User: The target is 8-oxo-dGTP diphosphatase from Gammaproteobacteria.

Target sequence: MKVVHVAVGVISRGTDIFITLRPDNVHQGGKWEFPGGKVEEGETLLEALSRELAEEVGIDVISTQPITIITHDYGDKIVKLDVHSVSEFTGEPHGKEGQLSKWINVHQLDASDFPEANVPIITALKQQ

Starting minibinder sequence: QSEELAILEYYLYFTIQDAERDARRLREGEAKSRSARESLIEEIEEDLIEAREVIEKIREILSQ

Structure prediction before any mutation:
Amino acid sequence: MKVVHVAVGVISRGTDIFITLRPDNVHQGGKWEFPGGKVEEGETLLEALSRELAEEVGIDVISTQPITIITHDYGDKIVKLDVHSVSEFTGEPHGKEGQLSKWINVHQLDASDFPEANVPIITALKQQ
Amino acid sequence: QSEELAILEYYLYFTIQDAERDARRLREGEAKSRSARESLIEEIEEDLIEAREVIEKIREILSQ
């Protein structure tokens, strides 16, 4: 049984959330998303988010807070999306890999603009 | 069923992104040593194997 641990970072500044746009030419292209990636062997969640966010959006993470965990058991694998708020960081978030990005007020988030897996994340954010 | 497919799509997307980043680093000469280059190649191979496994799982679910 393998557990795949995926870290998802919801970068916030007050009530504004930083989101990035998937390129049009990929699966679910043209949808907005939260940055993140797999937690590697020997990494904590904070280490994984720090590495991924520095690489993807150019920030240095100071701390994170849990929001929600989304899991599914596929028999031979369990996939866990571990979603954390990132409100303590240095640097200015930007699309460091060339992706378009923006700040959006949390109440303006529209789940239809995101991949289906992000819907529970949007719901949790809007219920705060 | 749609939630389980959505989670697999998200996982597949990140796995492909990891492989693309490592390929870019290799192309751009960011790995300065032979062992760093070999490590990137191994990571790309692992990500591609993993991506194929996820695709097979997606096919399994769709066939139900």

Advisor: Every structure and outcome discussed here is a computed prediction, not an experimental measurement.

User: Is the first trial, Leu8Lys in the binder, something I'd regret ordering?

Advisor: Probably; predicted binding gets far worse. Leu8, in the binder's first helix, rests against the target's Tyr74. The lysine variant cannot be placed reliably, so its contacts are unknown, but a charge may be costly in this hydrophobic contact. The starting design remains the parent, the best design so far, on which each trial builds.

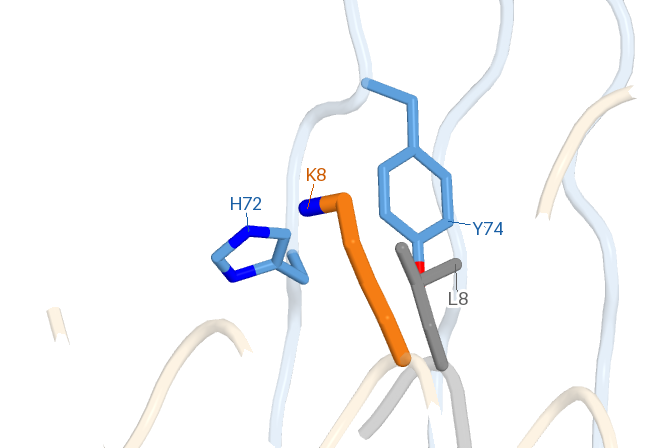
Leu8Lys beside target His72 and Tyr74, with the old side chain gray, the new one orange and target residues blue. Here and below, any dashes link polar atoms that lie close in one sampled model; only those that persist from model to model count as bonds in the text.

User: Does Leu8Ile lose or gain affinity relative to the parent?

Advisor: Neither, in the predictions. Isoleucine still lies against target Tyr74 and adds a backbone hydrogen bond to it, while binder Ile7 reaches target His72. A similar hydrophobic side chain seems to do the same job, and Leu8 stays.

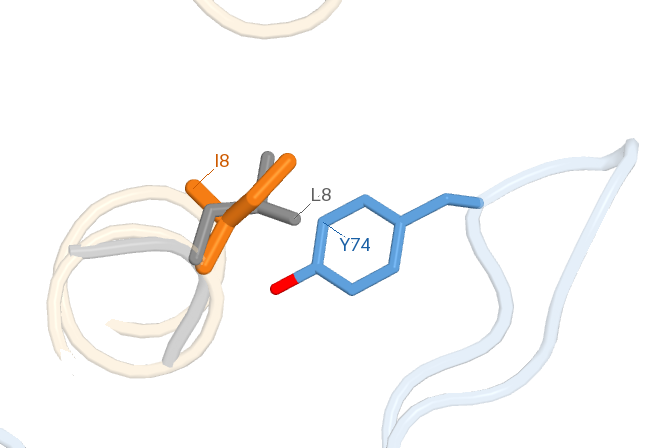
Leu8Ile with target Tyr74.

User: What is the expected affinity change for Ala6Lys?

Advisor: A decrease. Ala6, in the first helix, fits against target Glu116 and Ala117. Lysine might seem a good partner for that glutamate, but the variant has no dependable bound structure. The spot may be too tight for a long side chain, and alanine is retained.

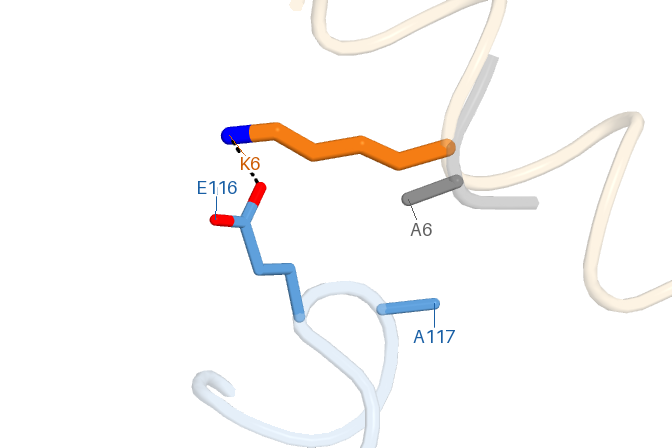
Ala6Lys near target Glu116 and Ala117.

User: If Lys57Asp were the only difference from the parent, would binding remain the same?

Advisor: Yes, predicted binding is about the same. Lys57, in the binder's second helix, touches target Tyr74, hydrogen bonds to its backbone and forms a salt bridge with target Asp76. Aspartate faces Asp76 with a like charge but pairs with target Lys77, which loses its bridge to binder Glu53. The new pairing may offset the losses. The parent is unchanged.

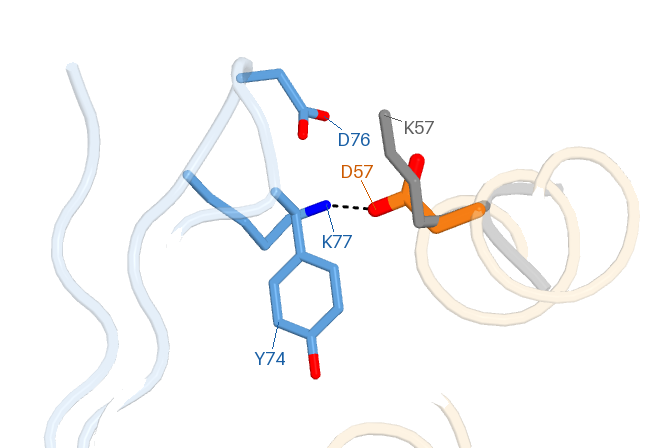
Lys57Asp with target Tyr74, Asp76 and Lys77.

User: Would I regret ordering Gln17Arg, binding-wise?

Advisor: No, it improves predicted binding. Gln17, in the first helix, has no lasting contact with the target. Arginine forms salt bridges with target Glu52 and Glu56 and a hydrogen bond to the backbone of target Gly36. Its reach and positive charge appear to suit this acidic patch. Binder Thr15 also gains a hydrogen bond to target Lys38. This variant becomes the parent.

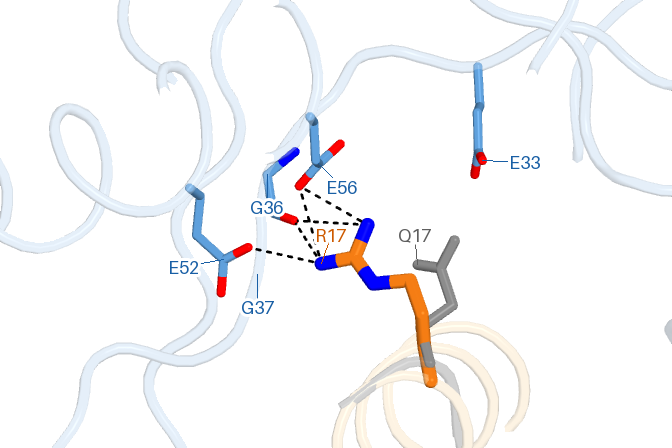
Gln17Arg among target Glu33, Gly36, Gly37, Glu52 and Glu56.

User: Does the Glu3Met variant gain or lose affinity against that parent?

Advisor: It is predicted to gain affinity. Glu3, near the start of the first helix, only grazes target Ile70, whereas methionine settles against target Ala117 and Pro120. A flexible nonpolar side chain probably covers that surface better than a carboxylate. Elsewhere, binder Gln1 meets target Glu116 and binder Asp18 pairs with target Lys38. Met3 is carried forward.

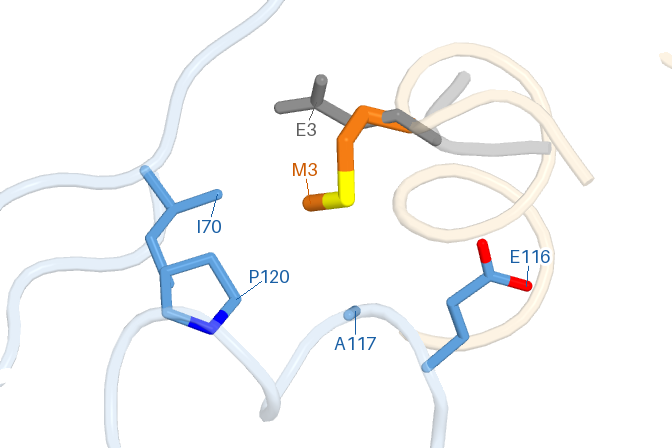
Glu3Met with target Ile70, Glu116, Ala117 and Pro120.

User: What affinity change is expected for Glu9Asn together with Phe14Asp?

Advisor: A decrease. Both sit in the first helix. Asn9 keeps the contact with target His27 and hydrogen bonds to it in place of target Gln28. Phe14 covers target Val6, Gly36 and Gly37, a surface that aspartate hardly reaches, and binder Tyr10 loses its hydrogen bond to target Asn118. Lost hydrophobic packing is a plausible cause, though this trial cannot separate the mutations. Neither is kept.

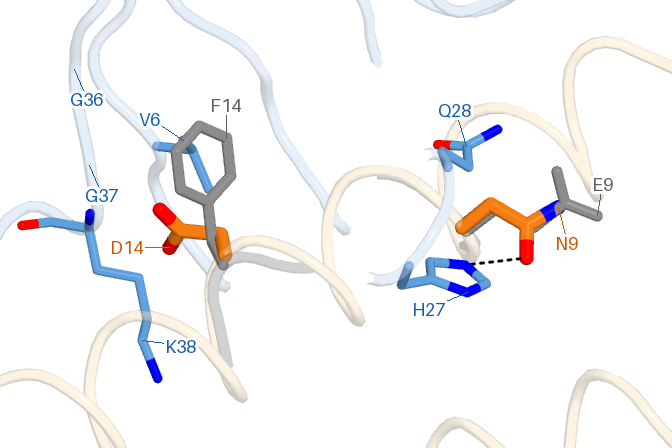
Glu9Asn and Phe14Asp with target Val6, His27, Gln28, Gly36, Gly37 and Lys38.

User: With Glu50Arg as the only change, would binding stay the same?

Advisor: No, it is predicted to decrease. Glu50, in the second helix, forms a salt bridge with target Lys38, and arginine puts a positive charge beside that lysine instead. Binder Thr15 and Asp18 also lose their links to it, so repulsion may unsettle the whole polar cluster. Glu50 stays.

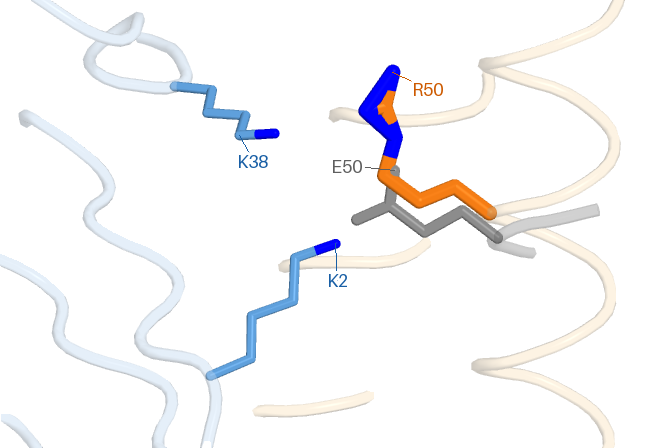
Glu50Arg with target Lys2 and Lys38.

User: Is Glu9Ser with Phe14Tyr an order I'd regret?

Advisor: Not really; modelled binding is essentially unchanged. Serine gives up Glu9's contacts with target His27 and Gln28. Tyrosine preserves the ring's packing against target Val6, Gly36 and Gly37 and extends it to Lys38. Position 9 may contribute little, or the two mutations may cancel. The parent stands.

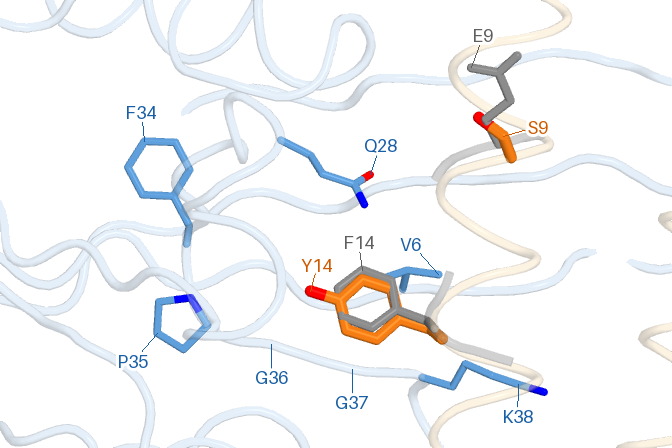
Glu9Ser and Phe14Tyr with target Val6, Gln28, Gly36, Gly37 and Lys38.

User: Does Ile7Arg lose or gain affinity relative to the parent?

Advisor: It loses a great deal of predicted affinity. Ile7, in the first helix, nestles against Ile70, Thr71 and Val79 on the target's strands. Arginine retains only Ile70, and binder Met3 comes away from target Ala117 and Pro120. A long, charged group probably fits this largely nonpolar site poorly and disturbs nearby packing. The mutation is dropped.

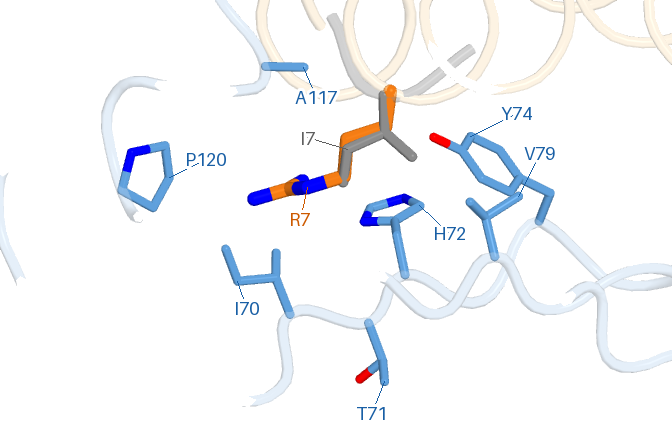
Ile7Arg with target Ile70, Thr71, Val79, Ala117 and Pro120.

User: What is the expected affinity change for Glu4Ala?

Advisor: None to speak of. Glu4, in the first helix, leans on target His72 and Tyr74. Alanine loses the packing against Tyr74 but keeps the His72 contact and the backbone hydrogen bond to Tyr74, suggesting that the carboxylate is dispensable. The parent keeps Glu4.

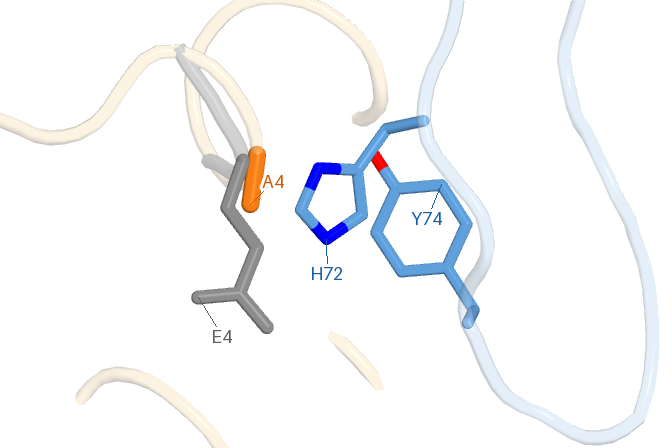
Glu4Ala beside target His72 and Tyr74.

User: If Leu8Arg were the only difference, would binding hold steady?

Advisor: No, predicted binding falls sharply. Like leucine, arginine touches target Tyr74, and it even adds a salt bridge to target Asp76. Neighboring contacts shift, however: target His72 trades binder Glu4 for Met3 and Ile7, and Met3 leaves target Ala117. Together with the lysine result, this suggests that a positive side chain cannot replace the hydrophobic one here. Leu8 remains.

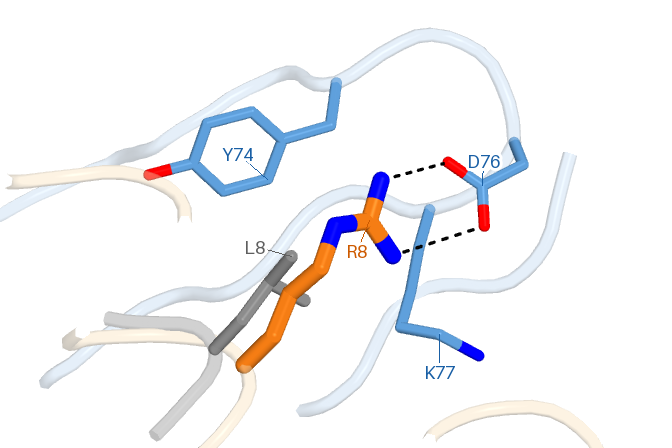
Leu8Arg with target Tyr74, Asp76 and Lys77.

User: Would I regret ordering Arg25Tyr?

Advisor: Not really; predicted binding is about level. Arg25, further along the first helix, forms a salt bridge with target Glu55, and tyrosine offers that residue a hydrogen bond instead. One polar contact apparently substitutes for the other, or neither matters much. The mutation is not adopted.

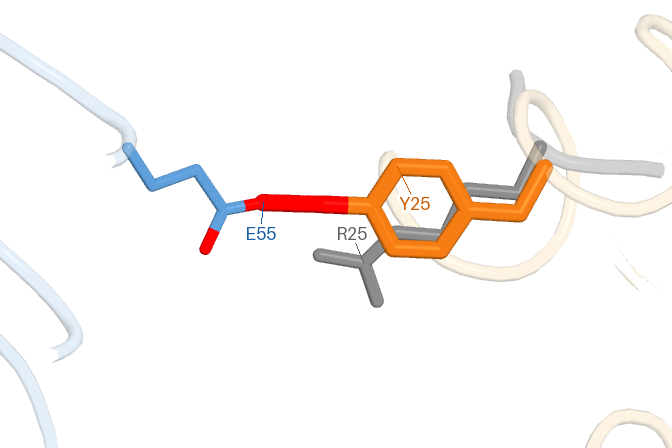
Arg25Tyr beside target Glu55.

User: Does Tyr11Trp combined with Phe14Leu gain or lose affinity?

Advisor: It gains predicted affinity. In the first helix, Trp11 keeps tyrosine's contacts with target Val4 and Val79, and its larger ring also reaches target Lys77. Leu14 holds on to target Val6 and Gly37 but releases Gly36. Binder Ile7 shifts from target Ile70 and Thr71 to Tyr74, which also gains a backbone hydrogen bond from binder Leu8. The pair may fit the nonpolar strand surface better, though neither mutation can be credited alone. Both enter the parent.

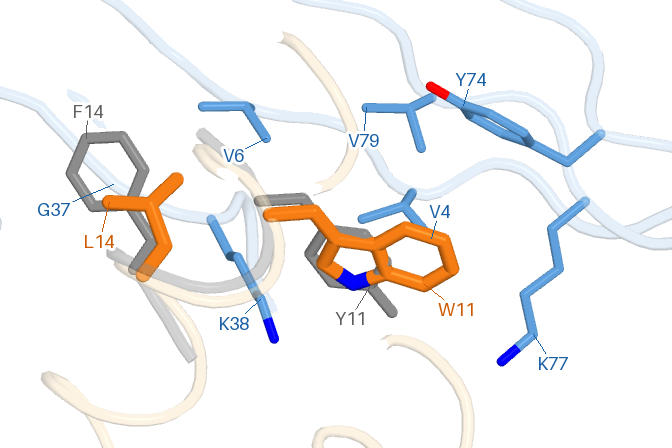
Tyr11Trp and Phe14Leu with target Val4, Val6, Gly37, Lys77 and Val79.

User: What change in affinity is expected from Asp18Glu?

Advisor: Very little. In this parent, Asp18 of the first helix sits near the like charge of target Glu52 and has no salt bridge. The longer glutamate touches and pairs with target Lys38 but remains close to Glu52, which may limit any benefit. Asp18 stays.

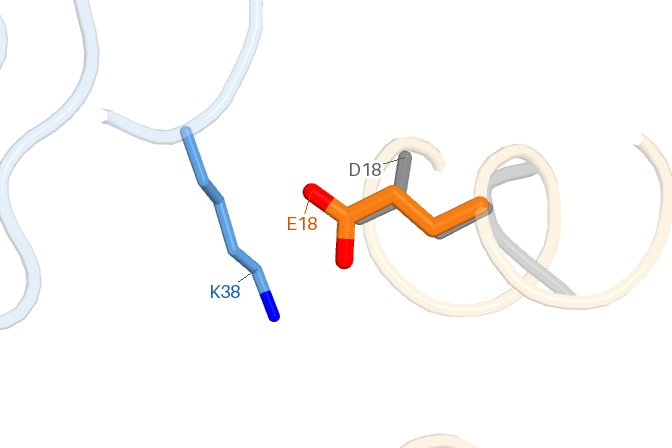
Asp18Glu beside target Lys38.

User: If Leu14Glu alone distinguished a variant from the parent, would binding be the same?

Advisor: No, it is expected to decrease. Glutamate loses leucine's packing against target Val6 and Gly37 and brings a negative charge near target Glu33. Binder Tyr13 loses its hold on Glu33, while binder Arg17 pairs with it in place of target Glu52. This position seems to need an uncharged side chain that can pack, consistent with the earlier aspartate variant. Leu14 is kept.

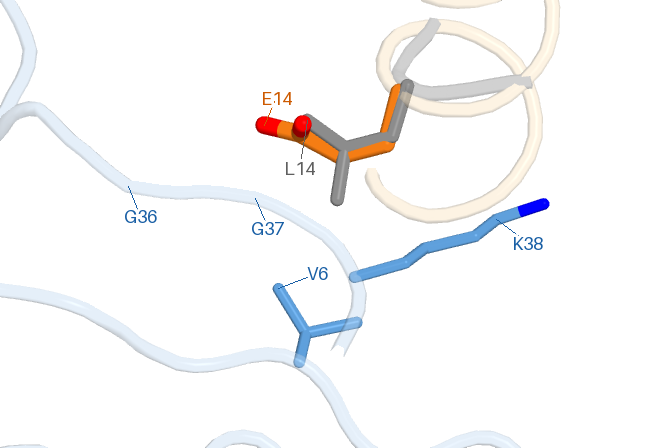
Leu14Glu with target Val6, Gly36, Gly37 and Lys38.

User: Is Glu4Pro something I'd regret ordering?

Advisor: Not really; computed binding hardly moves. Like alanine, proline gives up packing against target Tyr74 while preserving the backbone hydrogen bond to it and the contact with target His72. Proline is often tolerated in a helix's first turn, which may explain why it does no evident harm. The parent is unchanged.

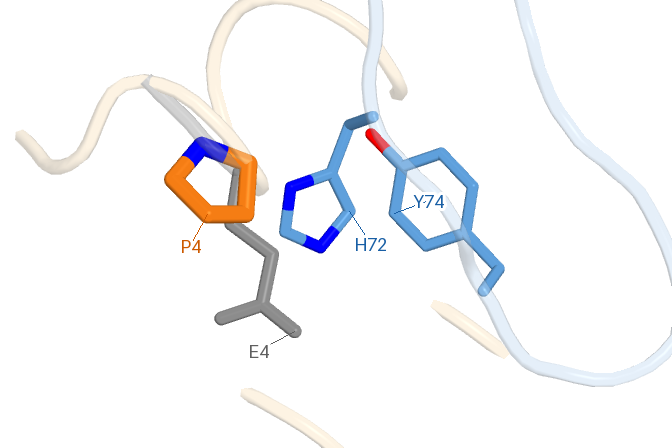
Glu4Pro beside target His72 and Tyr74.

User: On the current parent, does Glu50Arg lose or gain affinity?

Advisor: It loses predicted affinity, this time by a wide margin. The salt bridge with target Lys38 again gives way to like charges, and binder Thr15 loses its hydrogen bond to that lysine. Binder Leu8 also loses its backbone hydrogen bond to target Tyr74. Repulsion fits both trials, though the contacts do not clearly explain the larger penalty here. Glu50 is retained.

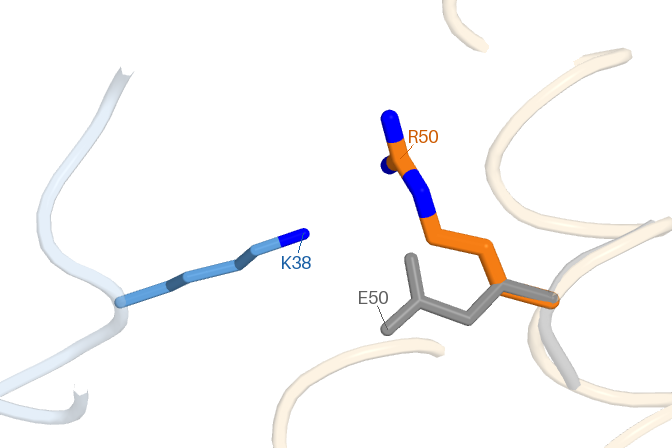
Glu50Arg beside target Lys38.

User: Which design is best overall?

Advisor: The one carrying Glu3Met, Tyr11Trp, Phe14Leu and Gln17Arg. It is predicted to bind far better than the start, with a confidently modelled interface.

Final sequence: QSMELAILEYWLYLTIRDAERDARRLREGEAKSRSARESLIEEIEEDLIEAREVIEKIREILSQ

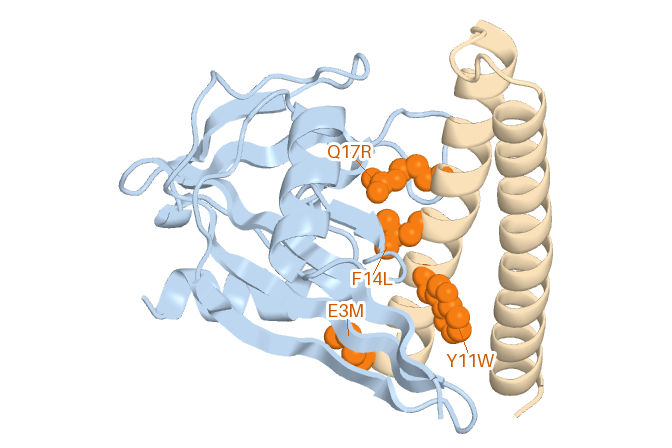
The final complex, with the target pale blue, the binder pale orange and side chains that differ from the start as orange spheres.

User: What does this target want from a binder?

Advisor: The predictions favor a hydrophobic face on the first helix: Met3 against target Pro120, Ile7 against target Tyr74 and Val79, and leucine or isoleucine at position 8 against Tyr74. Trp11 and Leu14, favored as a pair, extend that face over target Val4 and Val6. Binder Tyr10 and Tyr13 also line the interface, but no trial tests them.

Beyond that face, they favor complementary charges: binder Arg17 toward target Glu52 and Glu56, alongside the untested binder Arg21, and binder Glu50 toward target Lys38. Binder positions 4, 18, 25 and 57 tolerate the replacements tried.

They disfavor positive side chains at binder positions 6, 7, 8 and 50, and an acidic one at 14. A new salt bridge does not by itself improve predicted binding, especially when it puts a charge into the hydrophobic face.